The target is ribonuclease VapC from the PVC group.

Target sequence: MRATVFDSHAVLALFFEEPGAEQLEEILHEAAVADRPVLITAVNWAEVLYRMKGRRGDEGVEAAKRFERTMPVDVVPADLALAELAADFKAAHKLSVADAFAAALTKQRNAELVTGDPDFKAVEGELKKVRWLG

Starting nanobody, numbered sequentially along the chain: QVQLQESGGGLVQPGGSLRLSCSASGSDLDPMESGWYRQALGKQRELVANIFFIGRPRYIDSVKGRFTISRDNAKNMVYLQMNSLKPEDTAVYFCNALYKDDDGEGRYVIYWGQGTQVTVSS

Modelled complex:
């Protein structure tokens, strides 16, 4: 059974009801019933928090924190091994640092990346699987 | 243990309205999702409306524009406002909700209420 990684875009699409939100709700439902939380790096989680702060202030931060407590999501710390792999992705591709961490975690766990961010097309061949939202 | 209890069912004329309530007890957490289902005599239980923790409500086509699901997390309540009721809406209505288990393991459990009868008849 393959692990699932969300990038920051995926979580924000849920909050802002962007295209792919229904797919994400289905993925989260399946994760809950299968007892296999989706993964998101702490770096991507920080982006969710500051984007929610920017759009909705403190109320947005509280909504994000409540999401984390309620949903089958596991926030993965950015340890040294993950950081080194993210640096490789960042050096080789036009990715933000947050996107590089999502790619790194996906690679490290041999996971499926769930995203609607087209920047990940550059690394699709290096990842086991990308599930495109949209 | 989470317990769900529906209320608000009854007999109503075509074109009428009812508001179903689903109260939850036994958890300090919000549900990940909540839904209303119905089962007409001789039929399988079908989804009517669903609301995700942070999403807009979803409805089957036959109730769109007539039914509204809503949630009040502070009161641990989920509602189904049913307007413009038709005889084909006659069914037992069940609420359900998906909660993270309170044992700290992160497992999820689906809870169901016992149902409330809605009858639309002249």
């Amino acid at each position: 059974m393959r692990a699932t990684v969300f990038d920051s875009h995926a979580v924000l699409a849920l909050f802002f009801e962007e295209p792919g939100a229904e797919q994400l709700e289905e993925i989260l439902h399946e994760a809950a019933v299968a007892d296999r939380p989706v993964l998101i790096t702490a770096v991507n989680w920080a982006e969710v928090l500051y984007r929610m702060k920017g759009r909705r202030g403190d109320e947005g931060v509280e909504a994000a924190k409540r999401f984390e407590r309620t949903m089958p999501v596991d926030v993965v710390p950015a340890d040294l091994a993950l950081a080194e792999l993210a640096a490789d992705f960042k050096a080789a591709h036009k990715l933000s640092v947050a996107d590089a961490f999502a790619a790194a975690l996906t690679k490290q766990r041999n996971a499926e990346l769930v995203t609607g961010d087209p920047d990940f097309k550059a690394v699709e061949g290096e990842l086991k699987k990308v599930r495109w939202l949209g | 243990q989470v317990q769900l209890q529906e209320s608000g069912g009854g007999l109503v004329q075509p074109g009428g309205s009812l508001r179903l309530s689903c109260s939850a007890s036994g958890s300090d957490l919000d549900p990940m999702e909540s839904g209303w289902y119905r089962q007409a005599l001789g039929k399988q239980r079908e989804l009517v409306a669903n609301i995700f923790f942070i999403g807009r409500p979803r409805y089957i086509d036959s109730v769109k524009g007539r039914f509204t699901i809503s949630r009040d997390n502070a009161k641990n309540m989920v509602y189904l406002q049913m307007n413009s009721l038709k005889p084909e809406d006659t069914a037992v209505y069940f609420c359900n909700a998906l909660y993270k288990d309170d044992d700290g393991e992160g497992r999820y459990v689906i809870y169901w209420g016992q149902g409330t009868q809605v009858t639309v008849s002249s």

All structures and binding changes here are computed predictions, not measurements.

## Mutant 1: R58->K and Y108->S

In the binder's CDR2, R58 forms salt bridges with target E22 and E25. In CDR3, Y108 lies against target A32 and P72 and hydrogen-bonds to the backbone of T70 and M71. The variant shows reduced predicted binding, so the starting nanobody remains the best design so far. K58 only grazes target E25, while S108 bonds to target A32 and D35. Serine probably cannot match tyrosine's reach, though either substitution could be responsible.

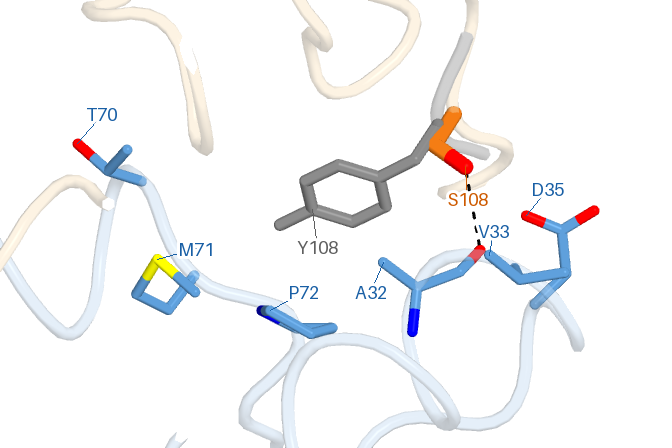
Y108->S near target A32, D35, T70, M71 and P72, with the old side chain gray, the new one orange and target residues blue. Throughout, dashed lines are the polar contacts of just the one model drawn; the description keeps to bonds found in a majority of the models.

## Mutant 2: E33->N and R58->H

E33, in CDR1, hydrogen-bonds to target H29, and R58 pairs with the target's glutamates. Following these substitutions, the nanobody is predicted to bind more weakly, and both are dropped. N33 scarcely meets H29, and H58 has no steady partner. New salt bridges from binder R56 and R107 apparently fail to compensate.

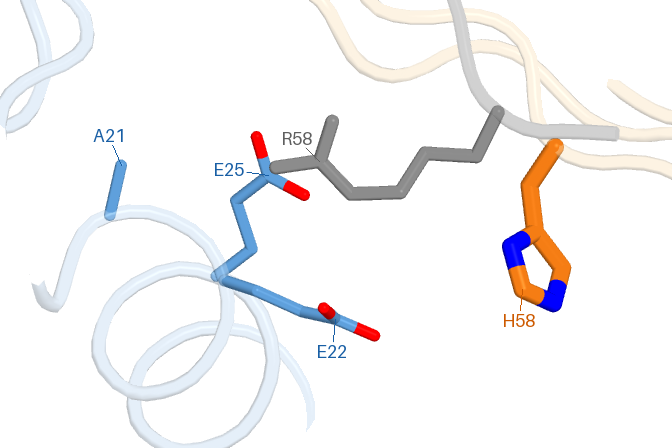
R58->H near target A21, E22 and E25.

## Mutant 3: G55->T and Y108->P

G55, in CDR2, brushes target E17 and E25, while Y108 bonds to the target backbone. This form is predicted to perform far worse than the best design so far. It cannot be placed reliably on the target, so contacts offer no explanation. Replacing glycine and introducing proline both restrict the backbone, which may distort the loops.

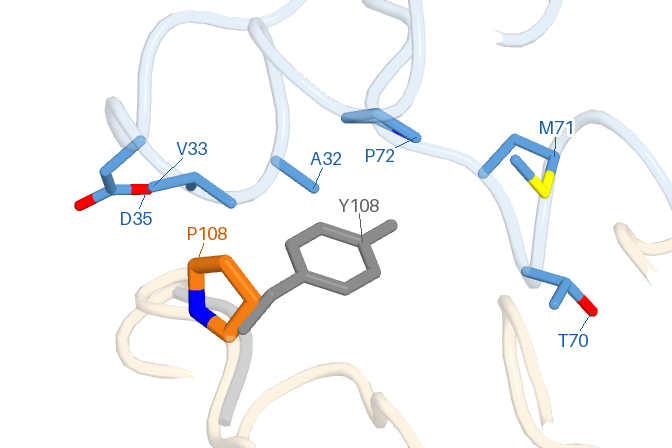
Y108->P near target A32, T70, M71 and P72.

## Mutant 4: M32->L and F53->R

M32, in CDR1, nestles among target L28, A32, M71 and P72. F53, in CDR2, covers target R66, F67, T70 and M71. Predicted binding is greatly diminished, and no dependable binding mode emerges. Arginine would bring positive charge to a largely nonpolar patch beside target R66, and branched leucine may fit less readily than flexible methionine.

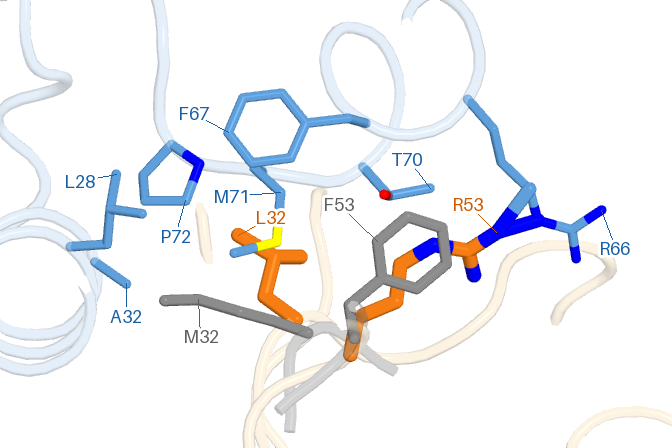
M32->L and F53->R near target L28, A32, R66, F67 and M71.

## Mutant 5: F52->L and Y108->P

F52, in CDR2, rests on target E25, L28 and M71, and Y108 reaches target T70 and M71. The variant shows reduced binding in the model and is set aside. L52 touches target E25 and H29 but loses L28 and M71, while P108 meets only target D35. Removing both aromatic rings probably leaves the surface around M71 poorly covered.

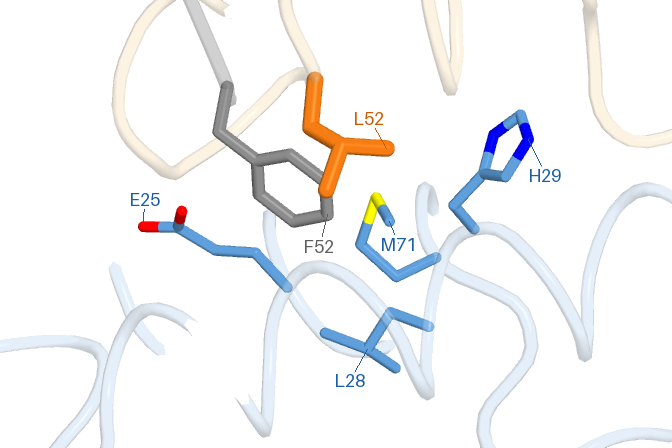
F52->L near target E25, L28, H29 and M71.

## Mutant 6: F53->L and R107->E

F53 contacts target F67 and its neighbors, and R107, in CDR3, lies against target D35. With these substitutions, the nanobody is expected to bind more weakly. L53 keeps target R66, T70 and M71 but loses F67, and E107 places a negative charge near the acidic D35. Lost aromatic contact and charge repulsion are both plausible costs.

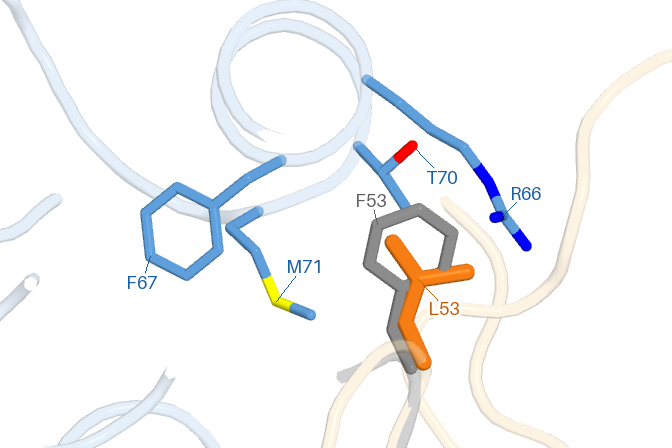
F53->L near target R66, F67, T70 and M71.

## Mutant 7: I54->L and G106->F

I54, in CDR2, sits in a hydrophobic patch formed by target L14, F15 and F67. G106, in CDR3, only skims target D35. This form is predicted to outperform the starting nanobody and becomes the best design so far, carrying both substitutions forward.

L54 keeps the same partners, while F106 spreads across target P37, P72, V73 and D74. Binder Y108 gains a backbone hydrogen bond to target D35, and binder R56 a salt bridge to target E25. The surface newly buried by F106 is the likeliest benefit, although neither substitution is tested alone.

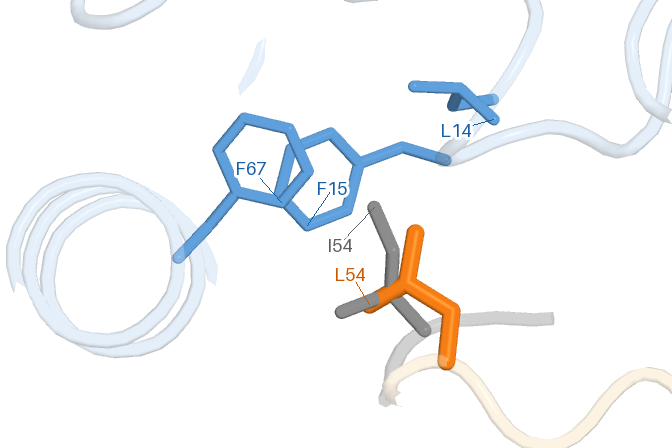
I54->L near target L14, F15 and F67.

## Mutant 8: M32->H and F53->I

M32 and F53 both lean on target M71, within a mostly nonpolar surface. Predicted binding is sharply diminished, and the mutant is discarded. With no trustworthy model of the complex, one can only suggest that polar histidine and branched isoleucine fit this surface poorly.

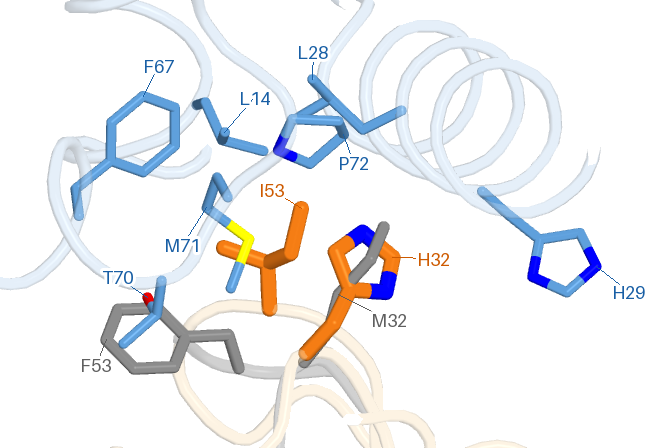
M32->H and F53->I near target L28, H29, F67, M71 and P72.

## Mutant 9: F53->L and F106->I

F53 covers target R66, F67, T70 and M71, while F106 covers target P37 and P72 through D74. The variant shows greatly reduced predicted binding. L53 retains only T70 and M71, and I106 makes just a glancing contact with target D35. Both replacements are hydrophobic, which suggests that the size and flat shape of a ring also matter.

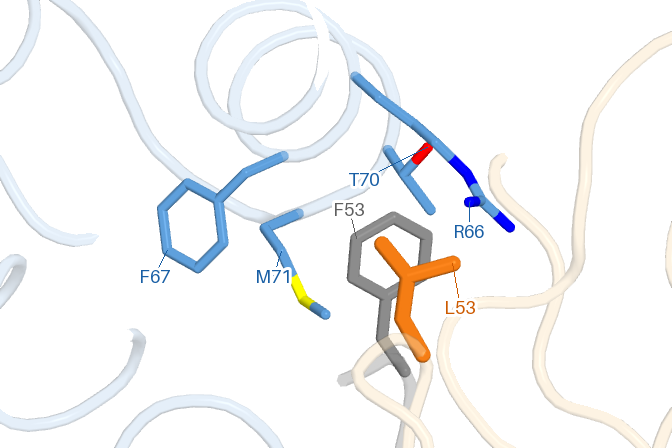
F53->L beside target R66, F67, T70 and M71.

## Mutant 10: L54->K and L98->Q

L54 occupies the patch at target L14, F15 and F67, while L98, in CDR3, lightly touches target H29 and A32. Following these substitutions, the nanobody is predicted to bind much more weakly. K54 leaves the patch and only brushes target E17, and Q98 makes no lasting contact. The cost of burying a charge probably keeps lysine off this nonpolar surface.

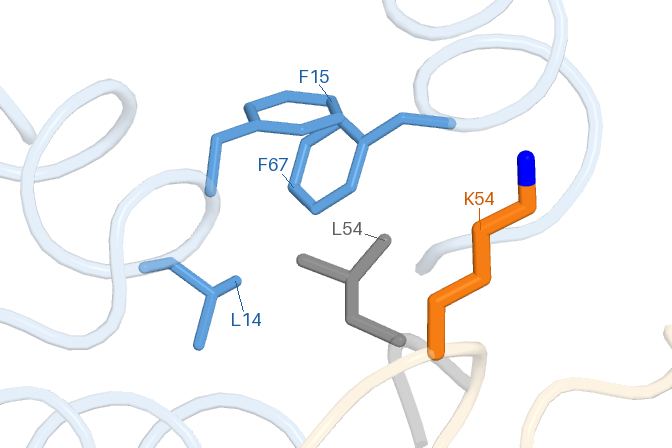
L54->K near target L14, F15 and F67.

## Mutant 11: P31->L and L54->F

P31, in CDR1, grazes target T70, and L54 lies against target L14, F15 and F67. In the model, this form performs worse than the best design so far. Both new residues keep their predecessors' partners, so local contacts do not explain the result. Binder F106 loses target P37 and D74, hinting that added bulk or a more flexible CDR1 shifts the nanobody.

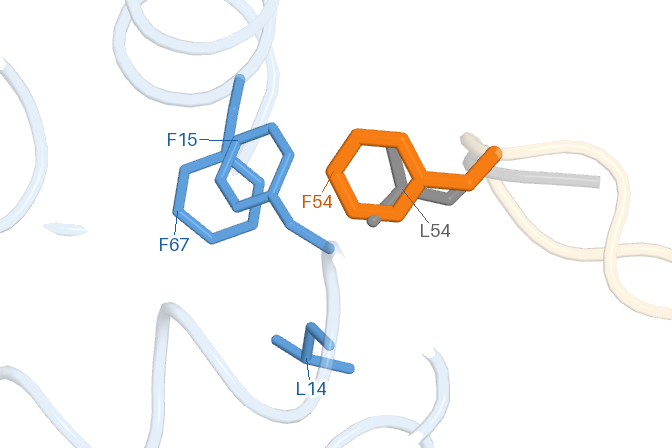
L54->F near target L14, F15 and F67.

## Mutant 12: R58->L and R107->M

In the best design so far, R58 only skims target E22, E25 and E26, and R107 rests on target D35. Predicted binding is roughly preserved, and the mutant is not carried forward. L58 brushes E22, while M107 moves onto target P37 as binder F106 loses P37 and D74. Neither positive charge appears essential in this background, although gains and losses may cancel.

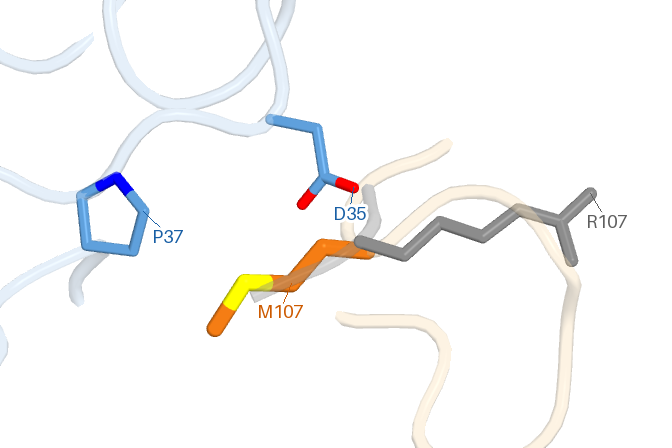
R107->M near target D35 and P37.

## Mutant 13: R58->K and K100->R

R58 lies at the fringe of the target's glutamates, and K100, in CDR3, hydrogen-bonds to the backbone of target R69. The variant shows improved predicted binding, and both substitutions join the best design so far. K58 remains peripheral and R100 keeps the same bond, so the contacts do not account for the gain. Arginine's broader hydrogen-bonding group may suit the backbone better, but its contribution is not isolated.

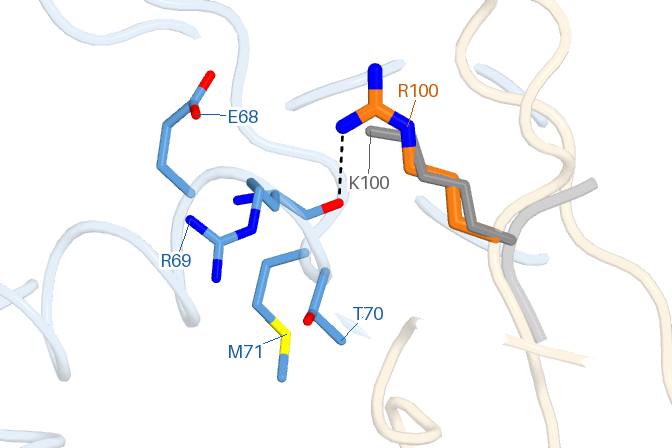
K100->R near target E68, R69, T70 and M71.

## Mutant 14: F106->A and Y108->L

F106 and Y108 share target P72, and Y108 also bonds to target D35, T70 and M71. After these substitutions, the nanobody is expected to bind far more weakly, and both are dropped. A106 hardly reaches D35, while L108 touches target A32 and V33 without the hydrogen bonds. A new salt bridge from binder R100 to target D74 apparently cannot make up for the missing rings.

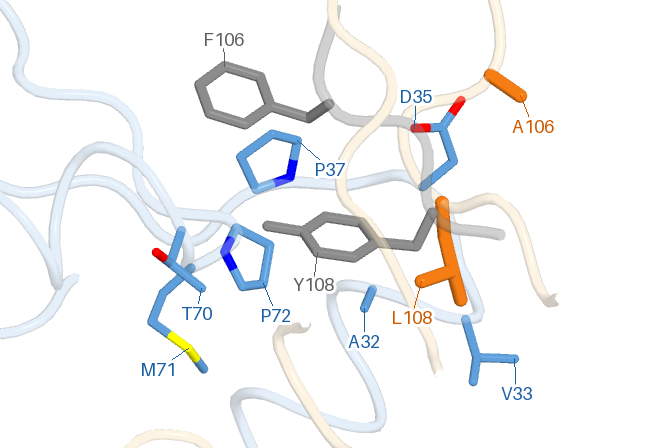
Y108->L and F106->A near target A32, V33, D35, P37 and P72.

## Mutant 15: E33->I and Y108->S

E33 hydrogen-bonds to target H29, and Y108 spans from target A32 to the backbone of T70 and M71. This form is predicted to fare much worse than the best design so far. I33 still touches H29 but cannot bond to it through its side chain. S108 bonds to target A32 and D35, leaving T70, M71 and P72. As in the first mutant, serine's nearby bonds seem a poor exchange for tyrosine's.

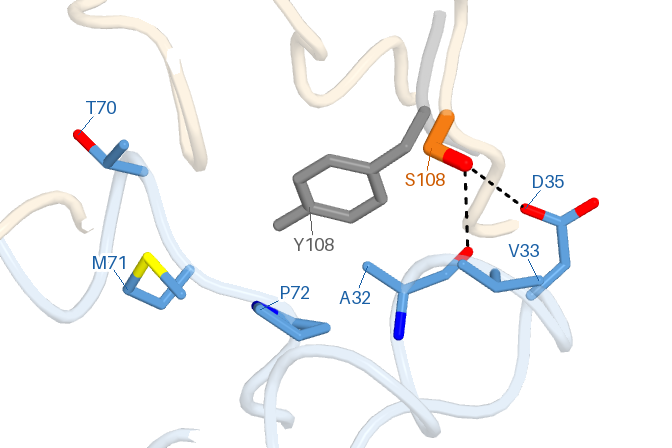
Y108->S near target A32, D35, T70, M71 and P72.

## Mutant 16: F52->H and F53->S

F52 rests on target E25 and M71, next to F53 on target R66, F67, T70 and M71. Predicted binding is diminished. H52 keeps only E25, and S53 is left skimming T70 and M71, so lost nonpolar contact is the probable cause. The drop is milder than in several other F53 mutants, suggesting that the accompanying substitutions matter too.

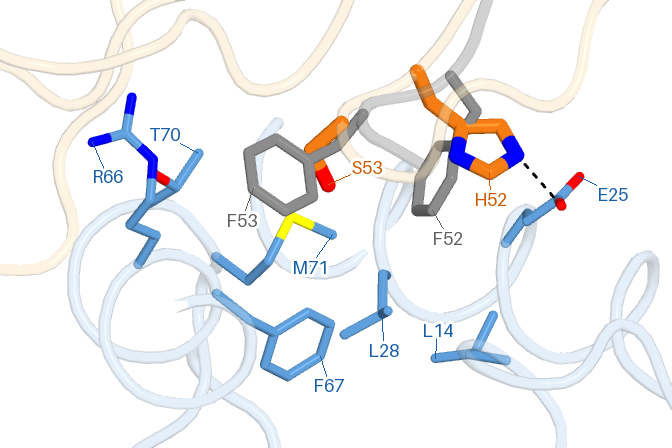
F53->S and F52->H near target E25, R66, F67, T70 and M71.

## Mutant 17: F53->K and R100->E

F53 lies against target R66 and F67, and R100 donates a hydrogen bond to the backbone of target R69. The variant shows severely reduced predicted binding, and its position on the target is uncertain. Lysine would presumably suit the F53 site poorly, while glutamate cannot donate a bond to a backbone carbonyl.

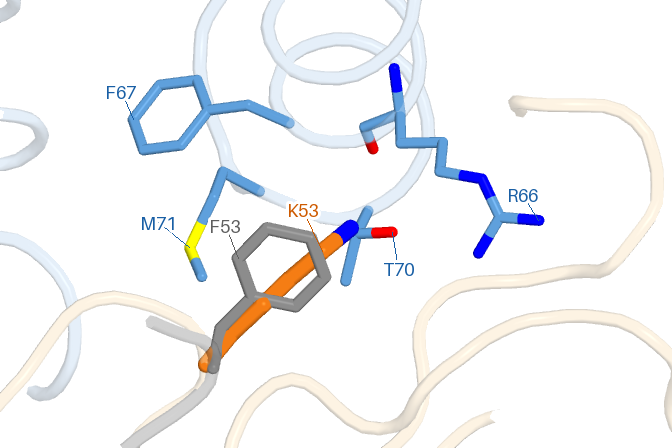
F53->K near target R66, F67, T70 and M71, with the variant laid onto the earlier design's pose.

## Mutant 18: L29->V and P31->G

In CDR1, L29 and P31 make only faint contact with target R69 and T70, respectively. Following these substitutions, the nanobody is predicted to bind much more weakly. V29 has no steady partner, G31 still brushes T70, and binder F106 loses target V73 and D74. The local changes seem too small to explain this, so the original residues may serve to hold CDR1 in shape.

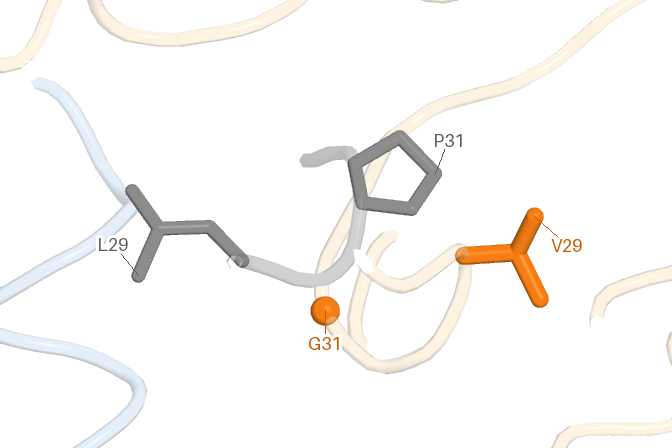
P31->G and L29->V, with the old binder laid onto the new pose and no target residue close enough to be drawn.

## What the predictions favor

The overall best is mutant 13, which carries I54->L, R58->K, K100->R and G106->F. It has a confidently modelled interface and is predicted to bind better than the starting nanobody.

Final sequence: QVQLQESGGGLVQPGGSLRLSCSASGSDLDPMESGWYRQALGKQRELVANIFFLGRPKYIDSVKGRFTISRDNAKNMVYLQMNSLKPEDTAVYFCNALYRDDDGEFRYVIYWGQGTQVTVSS

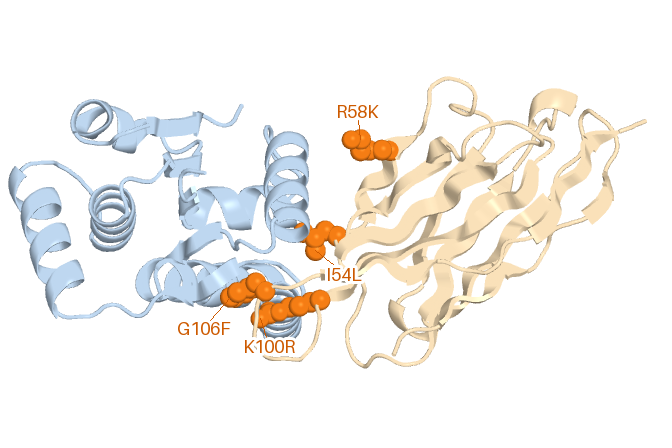
The final complex, with the target pale blue, the binder pale orange and the side chains that differ from the start as orange spheres.

The predictions favor broad nonpolar coverage around target M71 and P72, supplied by binder M32, F52, F53, F106 and Y108. Position 53 appears to need a ring that reaches target F67, and position 106 one that extends over target P37 and V73. Tyrosine suits position 108 by combining packing with hydrogen bonds to the target backbone. At position 54, an aliphatic side chain such as leucine suits target L14 and F15.

Around this core, the favored design pairs binder D30 with target R66, E33 with target H29, R56 with target E25, and R100 with the backbone of target R69. Positions 58 and 107 appear more tolerant.

Since substitutions always come in pairs, individual preferences remain inferences. The predictions argue against shrinking the aromatic residues, placing charge at 53 or 54, introducing acids at 100 or 107, and disturbing likely loop-shaping residues such as L29, P31 and G55.